The surface this antibody Fv covers is a largely helical face of a STAS domain-containing protein from Streptomyces, together with an adjoining loop. It mixes charged side chains with exposed aromatic and aliphatic ones. All structures and effects on binding described here are computed, and none is measured.

Target: MWVIRLWGDFDAHSIHVVERVSYEVLRSSVAPVVFDLRQVTFVNTALLNHLIALRLHRRVGLVGADRLMRLMIEVSGAALPVFVDLAAARSALSADEAPEA

Starting Fv: VH: DVQLQESGPSLVKPSQTLSLTCSVTGDSVSRNPWSWIRKFPGNRLEYMGYVDYSGNTFYNPSLKSRISITRDTSKNQYYLDLNSVTTEDTATYYCANGALEYWGQGTLVTVSA VL: DIVLTQSPATLSVTPGNSVSLSCRASQSVFYGLHWYQQKSHESPRLLIKFADQLASGIPSRFSGSGSGTDFTLSINSVETEDFGMYFCQQSYNLPFTFGGGTKLEIK

Here is the predicted structure of the unmutated complex.
Amino acid sequence: MWVIRLWGDFDAHSIHVVERVSYEVLRSSVAPVVFDLRQVTFVNTALLNHLIALRLHRRVGLVGADRLMRLMIEVSGAALPVFVDLAAARSALSADEAPEA
Amino acid sequence: DVQLQESGPSLVKPSQTLSLTCSVTGDSVSRNPWSWIRKFPGNRLEYMGYVDYSGNTFYNPSLKSRISITRDTSKNQYYLDLNSVTTEDTATYYCANGALEYWGQGTLVTVSA
Amino acid sequence: DIVLTQSPATLSVTPGNSVSLSCRASQSVFYGLHWYQQKSHESPRLLIKFADQLASGIPSRFSGSGSGTDFTLSINSVETEDFGMYFCQQSYNLPFTFGGGTKLEIK
Repeated sequence: MWVIRLWGDFDAHSIHVVERVSYEVLRSSVAPVVFDLRQVTFVNTALLNHLIALRLHRRVGLVGADRLMRLMIEVSGAALPVFVDLAAARSALSADEAPEA
Repeated sequence: DVQLQESGPSLVKPSQTLSLTCSVTGDSVSRNPWSWIRKFPGNRLEYMGYVDYSGNTFYNPSLKSRISITRDTSKNQYYLDLNSVTTEDTATYYCANGALEYWGQGTLVTVSA
Repeated sequence: DIVLTQSPATLSVTPGNSVSLSCRASQSVFYGLHWYQQKSHESPRLLIKFADQLASGIPSRFSGSGSGTDFTLSINSVETEDFGMYFCQQSYNLPFTFGGGTKLEIK
């Protein structure tokens, strides 16, 4: 599992930093990706749109999504899972390989 | 190794529903997003939509009112329904994974009276 | 929708020569641009992912370059098995879109 930790503000002008890191991870690994948003101070739909496109290439989850980010996910209808912490994310994303009982 | 195989009718009458099945082997339908794509006569490819690992869907806005993508995880299959077809829906239909890395063989569907 | 424009529409080449195919996007797709080969009566085959990454099992005579809006697929020393259609596809925004294709044919 890859963890991408974000800090500060992200909008359409600044999202390119996240895009660069995301594509480097996608090009180097097939592992699931978790975005840690606990230190993010501002987001808008630019981050959401990036995450929506990214999840067609890898399993994507979020930790530390604030109230606004969770609301934007809900309103958009996007199925971006939000986890309480990194341990929960690791457990859930590993469970995808478990056999069905 | 992931393999996908389309199945369904090759001829559909106008105004009917086009229904196709994709059978997946080598991966679980419940673990990944899965896509439908079509290729028109004249080599134009169109992304139709996907169903993801949570069962949520995306539909190309050009098809939103006519398209439905569903899945059956117990059969490891997912499905395309395209309602109210016209001759303009004549195309080769492909299933593929979410990243479009693995494609089925394609099935030609002709819409004709 | 992001429009991908491929040029030329048809490219005639003698086997052994090298060629380049162009794909231009109507807006930046960053590195989210992929290349496919499709031969007659076959499904598309992924050649290059993320602008420049060779897909598994693809011969090293294929390479990709570019980012943003301008992308190139290069085939060094074309072989007879390389003739067919080539498509670019963007995965930056939904819906995913494809270029109109370049037909590579024997001269």

Binder residues carry HC or LC for the heavy or light chain, and residues without a prefix belong to the target. Numbering is sequential along each chain, not by an antibody scheme. Each mutant is compared with the reference, the best design up to that point.

The first mutant is LC Phe30Gly, in CDR-L1, where the ring lies against Glu19 and Tyr23. The modelled interface is essentially unchanged, and the starting design remains the reference. Glycine only grazes Glu19, but LC Asn93 gains a hydrogen bond to Asn49 and LC Leu94 meets Ile52, which may offset the missing ring.

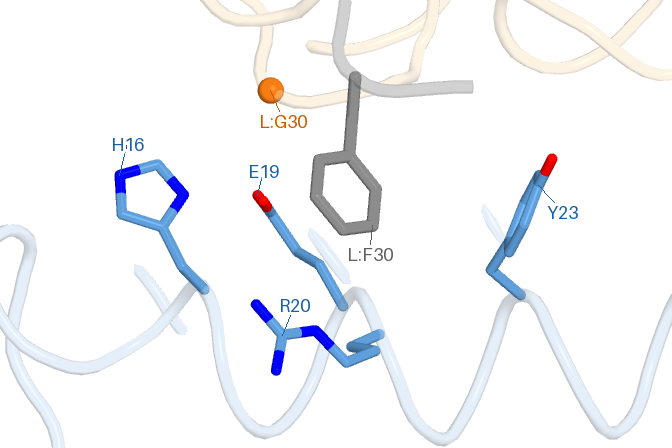
LC Phe30Gly near target His16, Glu19, Arg20 and Tyr23, with the old side chain gray, the new one orange and target residues blue. Dashes in these pictures mark polar contacts in a single prediction; the text follows the consensus of the predictions, so the two can differ.

LC Tyr92Ile replaces a CDR-L3 tyrosine that rests on Glu19 and hydrogen-bonds to it. The substitution is computed to be unfavorable and is dropped. The mutant cannot be placed reliably on the target, but a reasonable inference is that isoleucine leaves the carboxylate without a polar partner.

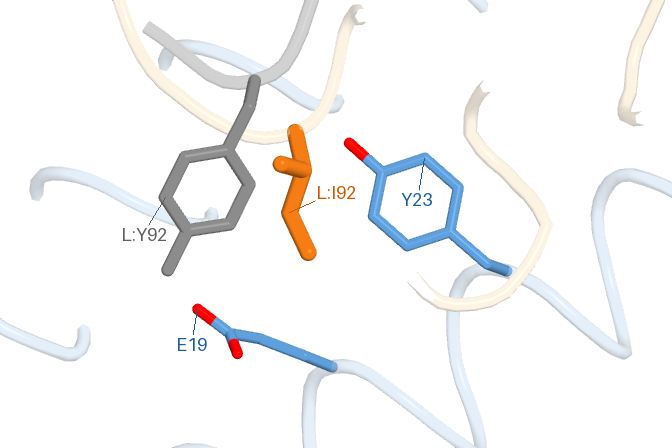
LC Tyr92Ile with target Glu19 and Tyr23.

Back in CDR-L1, LC Tyr31Leu exchanges a ring that just brushes Arg27. The modelled interface improves, making this the new reference. Leucine settles against both Tyr23 and Arg27, so its shorter, branched shape probably fits between these neighbors on the helix better than tyrosine does.

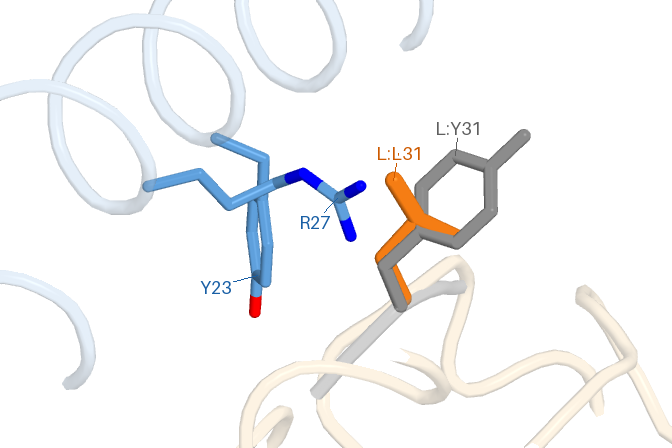
LC Tyr31Leu with target Tyr23 and Arg27.

HC Ala99Ser adds a hydroxyl to a CDR-H3 residue that contacts His57 and makes a backbone-to-backbone hydrogen bond with Leu56. Predicted binding is about the same, and alanine stays. Serine preserves both interactions, apparently being small enough to leave the main chains close together.

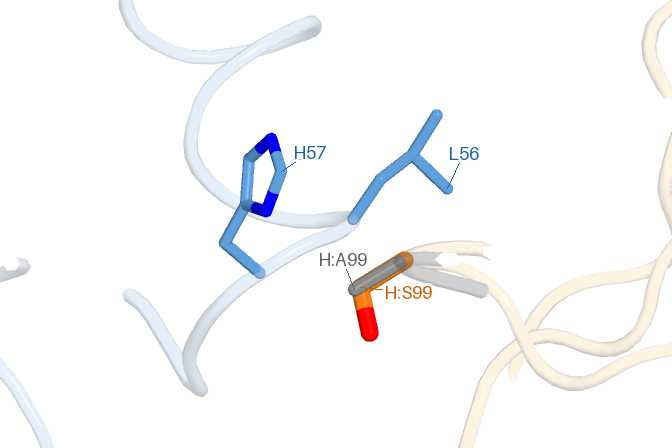
HC Ala99Ser with target Leu56 and His57.

LC Phe96Tyr also adds a hydroxyl, here to the CDR-L3 ring that lies on Leu56. This is predicted to weaken binding, so the reference stands. Tyrosine still touches Leu56, but LC Phe50 loses its hold on Arg27 and LC Phe30 trades Arg20 for His16. Accommodating the hydroxyl in this nonpolar spot may shift the light chain.

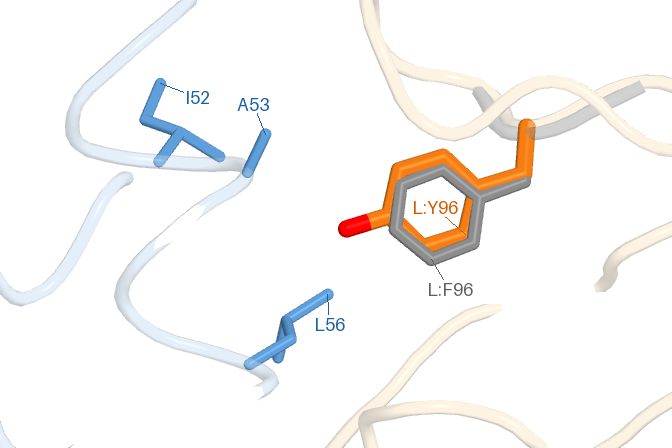
LC Phe96Tyr with target Ile52, Ala53 and Leu56, the old binder laid onto the new pose.

The next mutant combines HC Arg31Ser, HC Gly98Ala, LC Leu31Tyr and LC Leu94Asp. In the reference, HC Arg31 contacts the target's Ala98, LC Leu31 lies on Tyr23 and Arg27, HC Gly98 grazes Leu56, and LC Leu94 grazes Ile52 and Leu56. The modelled interface deteriorates sharply, and none of these is kept. No dependable pose emerges. Undoing the earlier leucine gain and putting a charge beside hydrophobic residues could both contribute, but the effects cannot be separated.

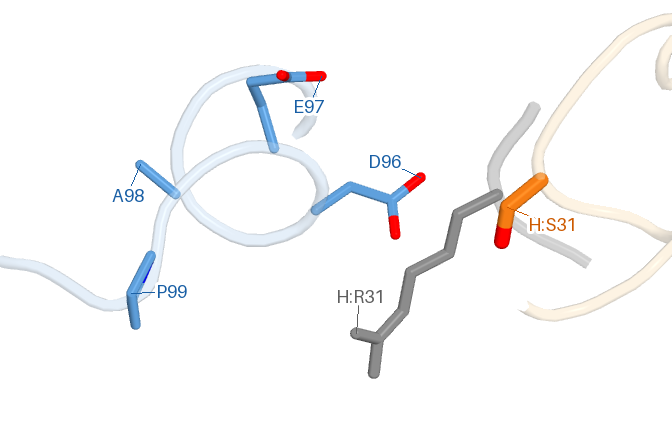
HC Arg31Ser with target Asp96, Glu97, Ala98 and Pro99.

In CDR-L2, LC Gln53Val removes an amide that hydrogen-bonds to the backbone of Arg27. The substitution is computed to be strongly favorable and enters the reference. Valine packs against Arg27, whose long aliphatic stem can suit a nonpolar neighbor. Across the interface, HC Tyr50 now leans on Arg55, and HC Tyr53 contacts Ala79 and bonds to its backbone, while HC Asn56 leaves it. Part of the gain may therefore come from better seating of the whole Fv.

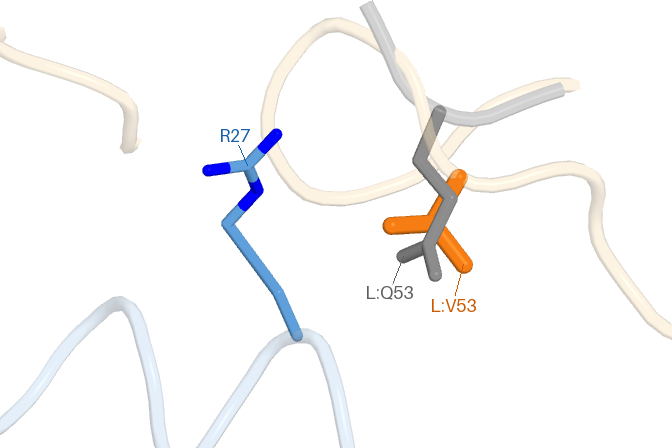
LC Gln53Val with target Arg27.

HC Ala99Tyr puts a large ring where alanine touches His57 and bonds to the Leu56 main chain. Binding is predicted to weaken greatly, and alanine is retained. Tyrosine contacts both residues, but the backbone hydrogen bond disappears, as do the interactions of HC Tyr50 with Arg55. Since serine is tolerated, the likely problem is bulk holding the chains apart.

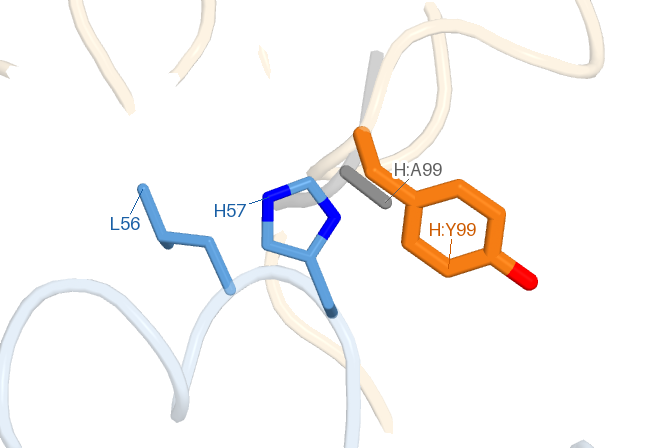
HC Ala99Tyr with target Leu56 and His57.

HC Tyr50Met alters a CDR-H2 residue that packs against Arg55 and Leu56 and hydrogen-bonds to the arginine. The result is computed to be highly unfavorable, leaving the reference as it is. Methionine keeps only Leu56, and HC Asn56 displaces HC Tyr53 as the partner of Ala79. A flexible, nonpolar side chain seems unable to replace the ring and hydroxyl that hold Arg55.

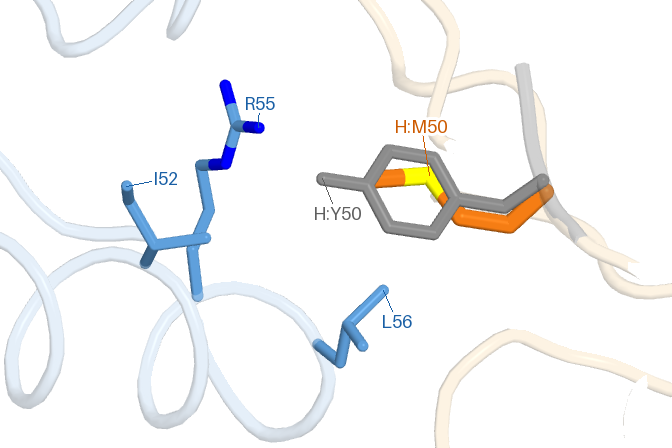
HC Tyr50Met with target Ile52, Arg55 and Leu56.

LC Phe30Ser revisits the CDR-L1 ring, which by now touches Glu19, Arg20 and Tyr23. The modelled interface improves, and serine is carried forward. It contacts only Tyr23, while HC Tyr53 picks up Arg59. The contacts do not readily explain the gain, although this result and the neutral glycine mutant both suggest that the ring is dispensable.

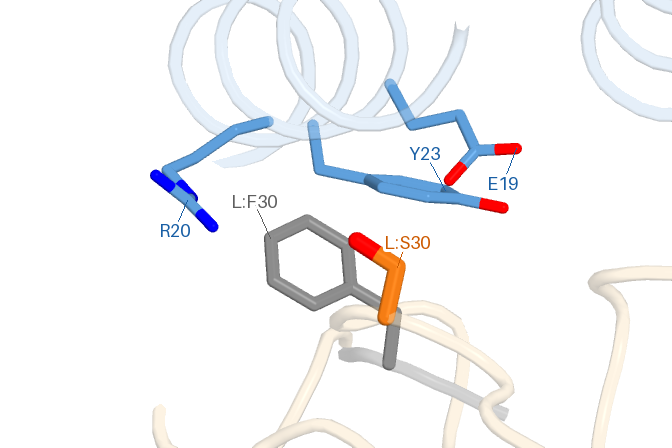
LC Phe30Ser with target Glu19, Arg20 and Tyr23.

HC Ser30Ala, LC Gly32Ala, LC Ala55Glu and LC Tyr92Arg arrive together. HC Ser30 and LC Ala55 have no persistent target contact, LC Gly32 skims Tyr23, and LC Tyr92 lies on Glu19 and Tyr23 with a hydrogen bond to the glutamate. The combination is predicted to strengthen binding and becomes the reference. LC Arg92 forms a salt bridge with Glu19, LC Ala32 rests on Tyr23, and LC Leu31 extends to Glu24; the other two positions still make no lasting contact. Charge pairing and closer packing are plausible causes, though no single substitution can be credited.

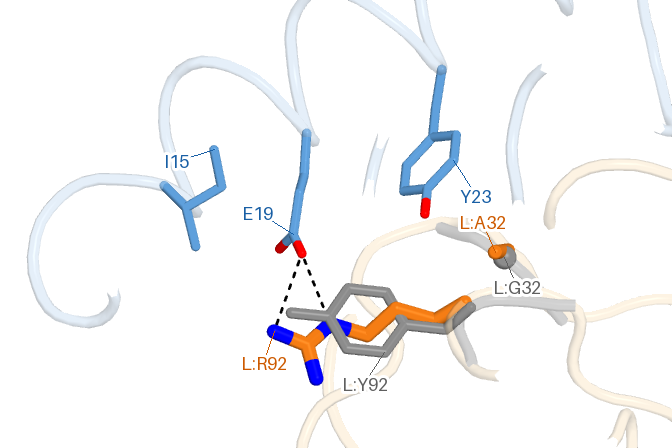
LC Tyr92Arg and LC Gly32Ala with target Ile15, Glu19 and Tyr23.

Another mutant carries HC Asp52Ser, LC Val53Leu, LC Ser91Ala and LC Phe96Ile. HC Asp52 pairs with Arg55 and bonds to the Ala79 backbone, LC Val53 sits on Arg27, LC Ser91 hydrogen-bonds to His57, and LC Phe96 covers Leu56. The modelled interface deteriorates, so the set is discarded. LC Leu53 keeps Arg27, but HC Ser52 disengages, and LC Ala91 and LC Ile96 make only glancing contacts. HC Tyr50 also loses Arg55. New contacts, including a bond from LC His34 to His57, apparently fail to repay these combined losses.

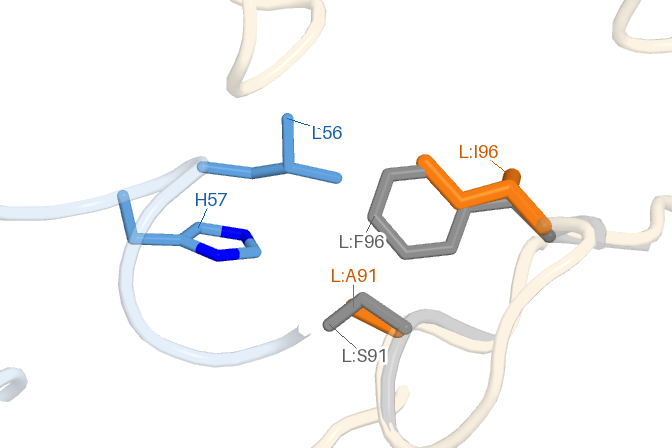
LC Ser91Ala and LC Phe96Ile with target Leu56 and His57.

LC Phe50Asp introduces a carboxylate in CDR-L2, where the ring nestles among Tyr23, Leu26, Arg27 and His57. It is predicted to weaken binding severely and is not adopted. No trustworthy pose is found. Despite the nearby arginine, aspartate probably fills this site poorly and is costly to bury against Tyr23 and Leu26.

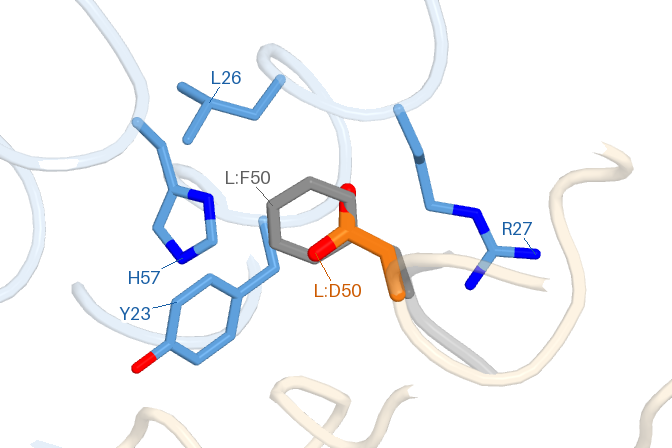
LC Phe50Asp with target Tyr23, Leu26, Arg27 and His57, the variant laid onto the earlier design's pose.

The same ring changes in a mutant combining LC Phe50Leu with HC Gly26Trp, LC Arg92Lys and LC Phe96Ser. HC Gly26 has no regular target partner, LC Arg92 pairs with Glu19, and LC Phe96 lies on Leu56. Together these are computed to be unfavorable, and the reference holds. Lysine preserves the salt bridge and tryptophan makes no stable contact. LC Leu50 keeps its other neighbors but misses His57, LC Ser96 loses Leu56, and HC Asp52 releases the Ala79 backbone. Shrinking both rings is a likely cause, though it is not isolated.

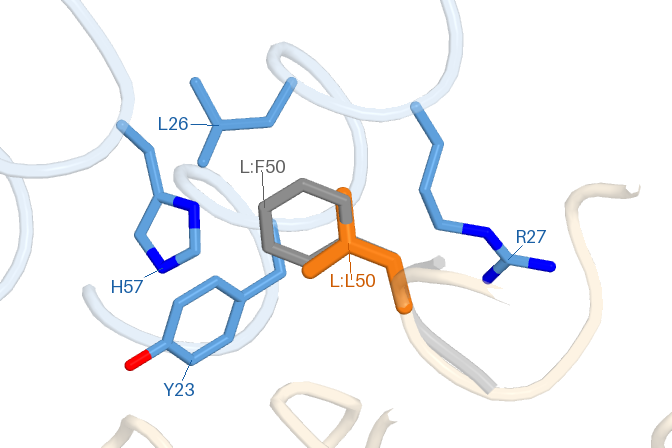
LC Phe50Leu with target Tyr23, Leu26, Arg27 and His57.

HC Asp52Tyr comes with HC Ser54Lys, LC Ala32Leu and LC Leu94Gly. The aspartate holds Arg55 and the Ala79 backbone, and LC Ala32 touches Tyr23; HC Ser54 lightly brushes Ala79, as LC Leu94 does Ile52 and Leu56. The modelled interface deteriorates markedly, and the mutant is set aside. HC Tyr52 lies against Arg55 and Ala79 without either polar interaction, while HC Lys54 and LC Gly94 lack lasting contacts. LC Leu32 stays on Tyr23, but LC Leu31 loses Arg20 and Glu24, and HC Asn56 loses Gly77. The missing salt bridge and crowding in CDR-L1 may both matter.

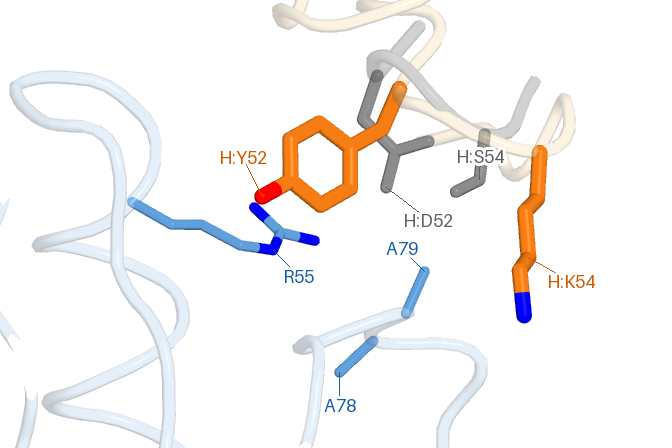
HC Asp52Tyr and HC Ser54Lys with target Arg55, Ala78 and Ala79.

The best design overall carries HC Ser30Ala and the LC substitutions Phe30Ser, Tyr31Leu, Gly32Ala, Gln53Val, Ala55Glu and Tyr92Arg. Its interface is modelled with confidence and is computed to be far more favorable than the starting one.

Final Fv: VH: DVQLQESGPSLVKPSQTLSLTCSVTGDSVARNPWSWIRKFPGNRLEYMGYVDYSGNTFYNPSLKSRISITRDTSKNQYYLDLNSVTTEDTATYYCANGALEYWGQGTLVTVSA VL: DIVLTQSPATLSVTPGNSVSLSCRASQSVSLALHWYQQKSHESPRLLIKFADVLESGIPSRFSGSGSGTDFTLSINSVETEDFGMYFCQQSRNLPFTFGGGTKLEIK

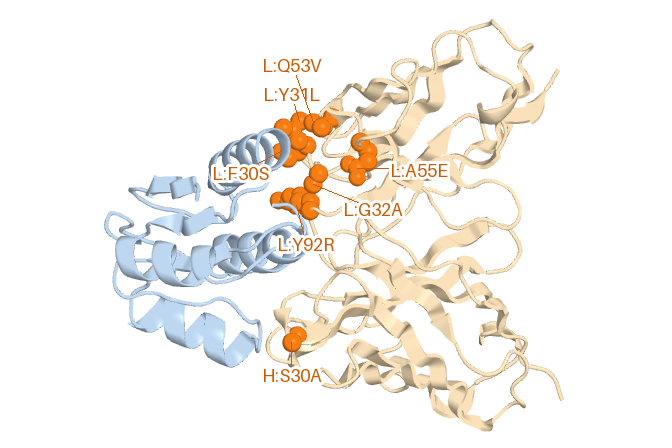
The final complex, with the target pale blue, the binder pale orange and side chains that differ from the start shown as orange spheres.

Along the helix bearing Tyr23 and Arg27, the predictions favor compact nonpolar packing from LC Leu31 and LC Val53, an aromatic ring at LC 50 and a small serine at LC 30. LC Ala32 also fits, though it is only tested in combination. The charged residues are best met by complementary partners: LC Arg92 for Glu19, LC Asp52 for Arg27, and HC Asp52 with HC Tyr50 for Arg55. The evidence for these salt bridges comes from modelled contacts and combined mutants.

Around Leu56 and His57, the predictions favor phenylalanine at LC 96, a hydrogen-bonding serine at LC 91, and a residue at HC 99 small enough to preserve the backbone bond. They argue against bulk at HC 99, a carboxylate at LC 50, an added hydroxyl at LC 96, and purely nonpolar replacements for the hydrogen-bonding side chains at HC 50 and LC 92.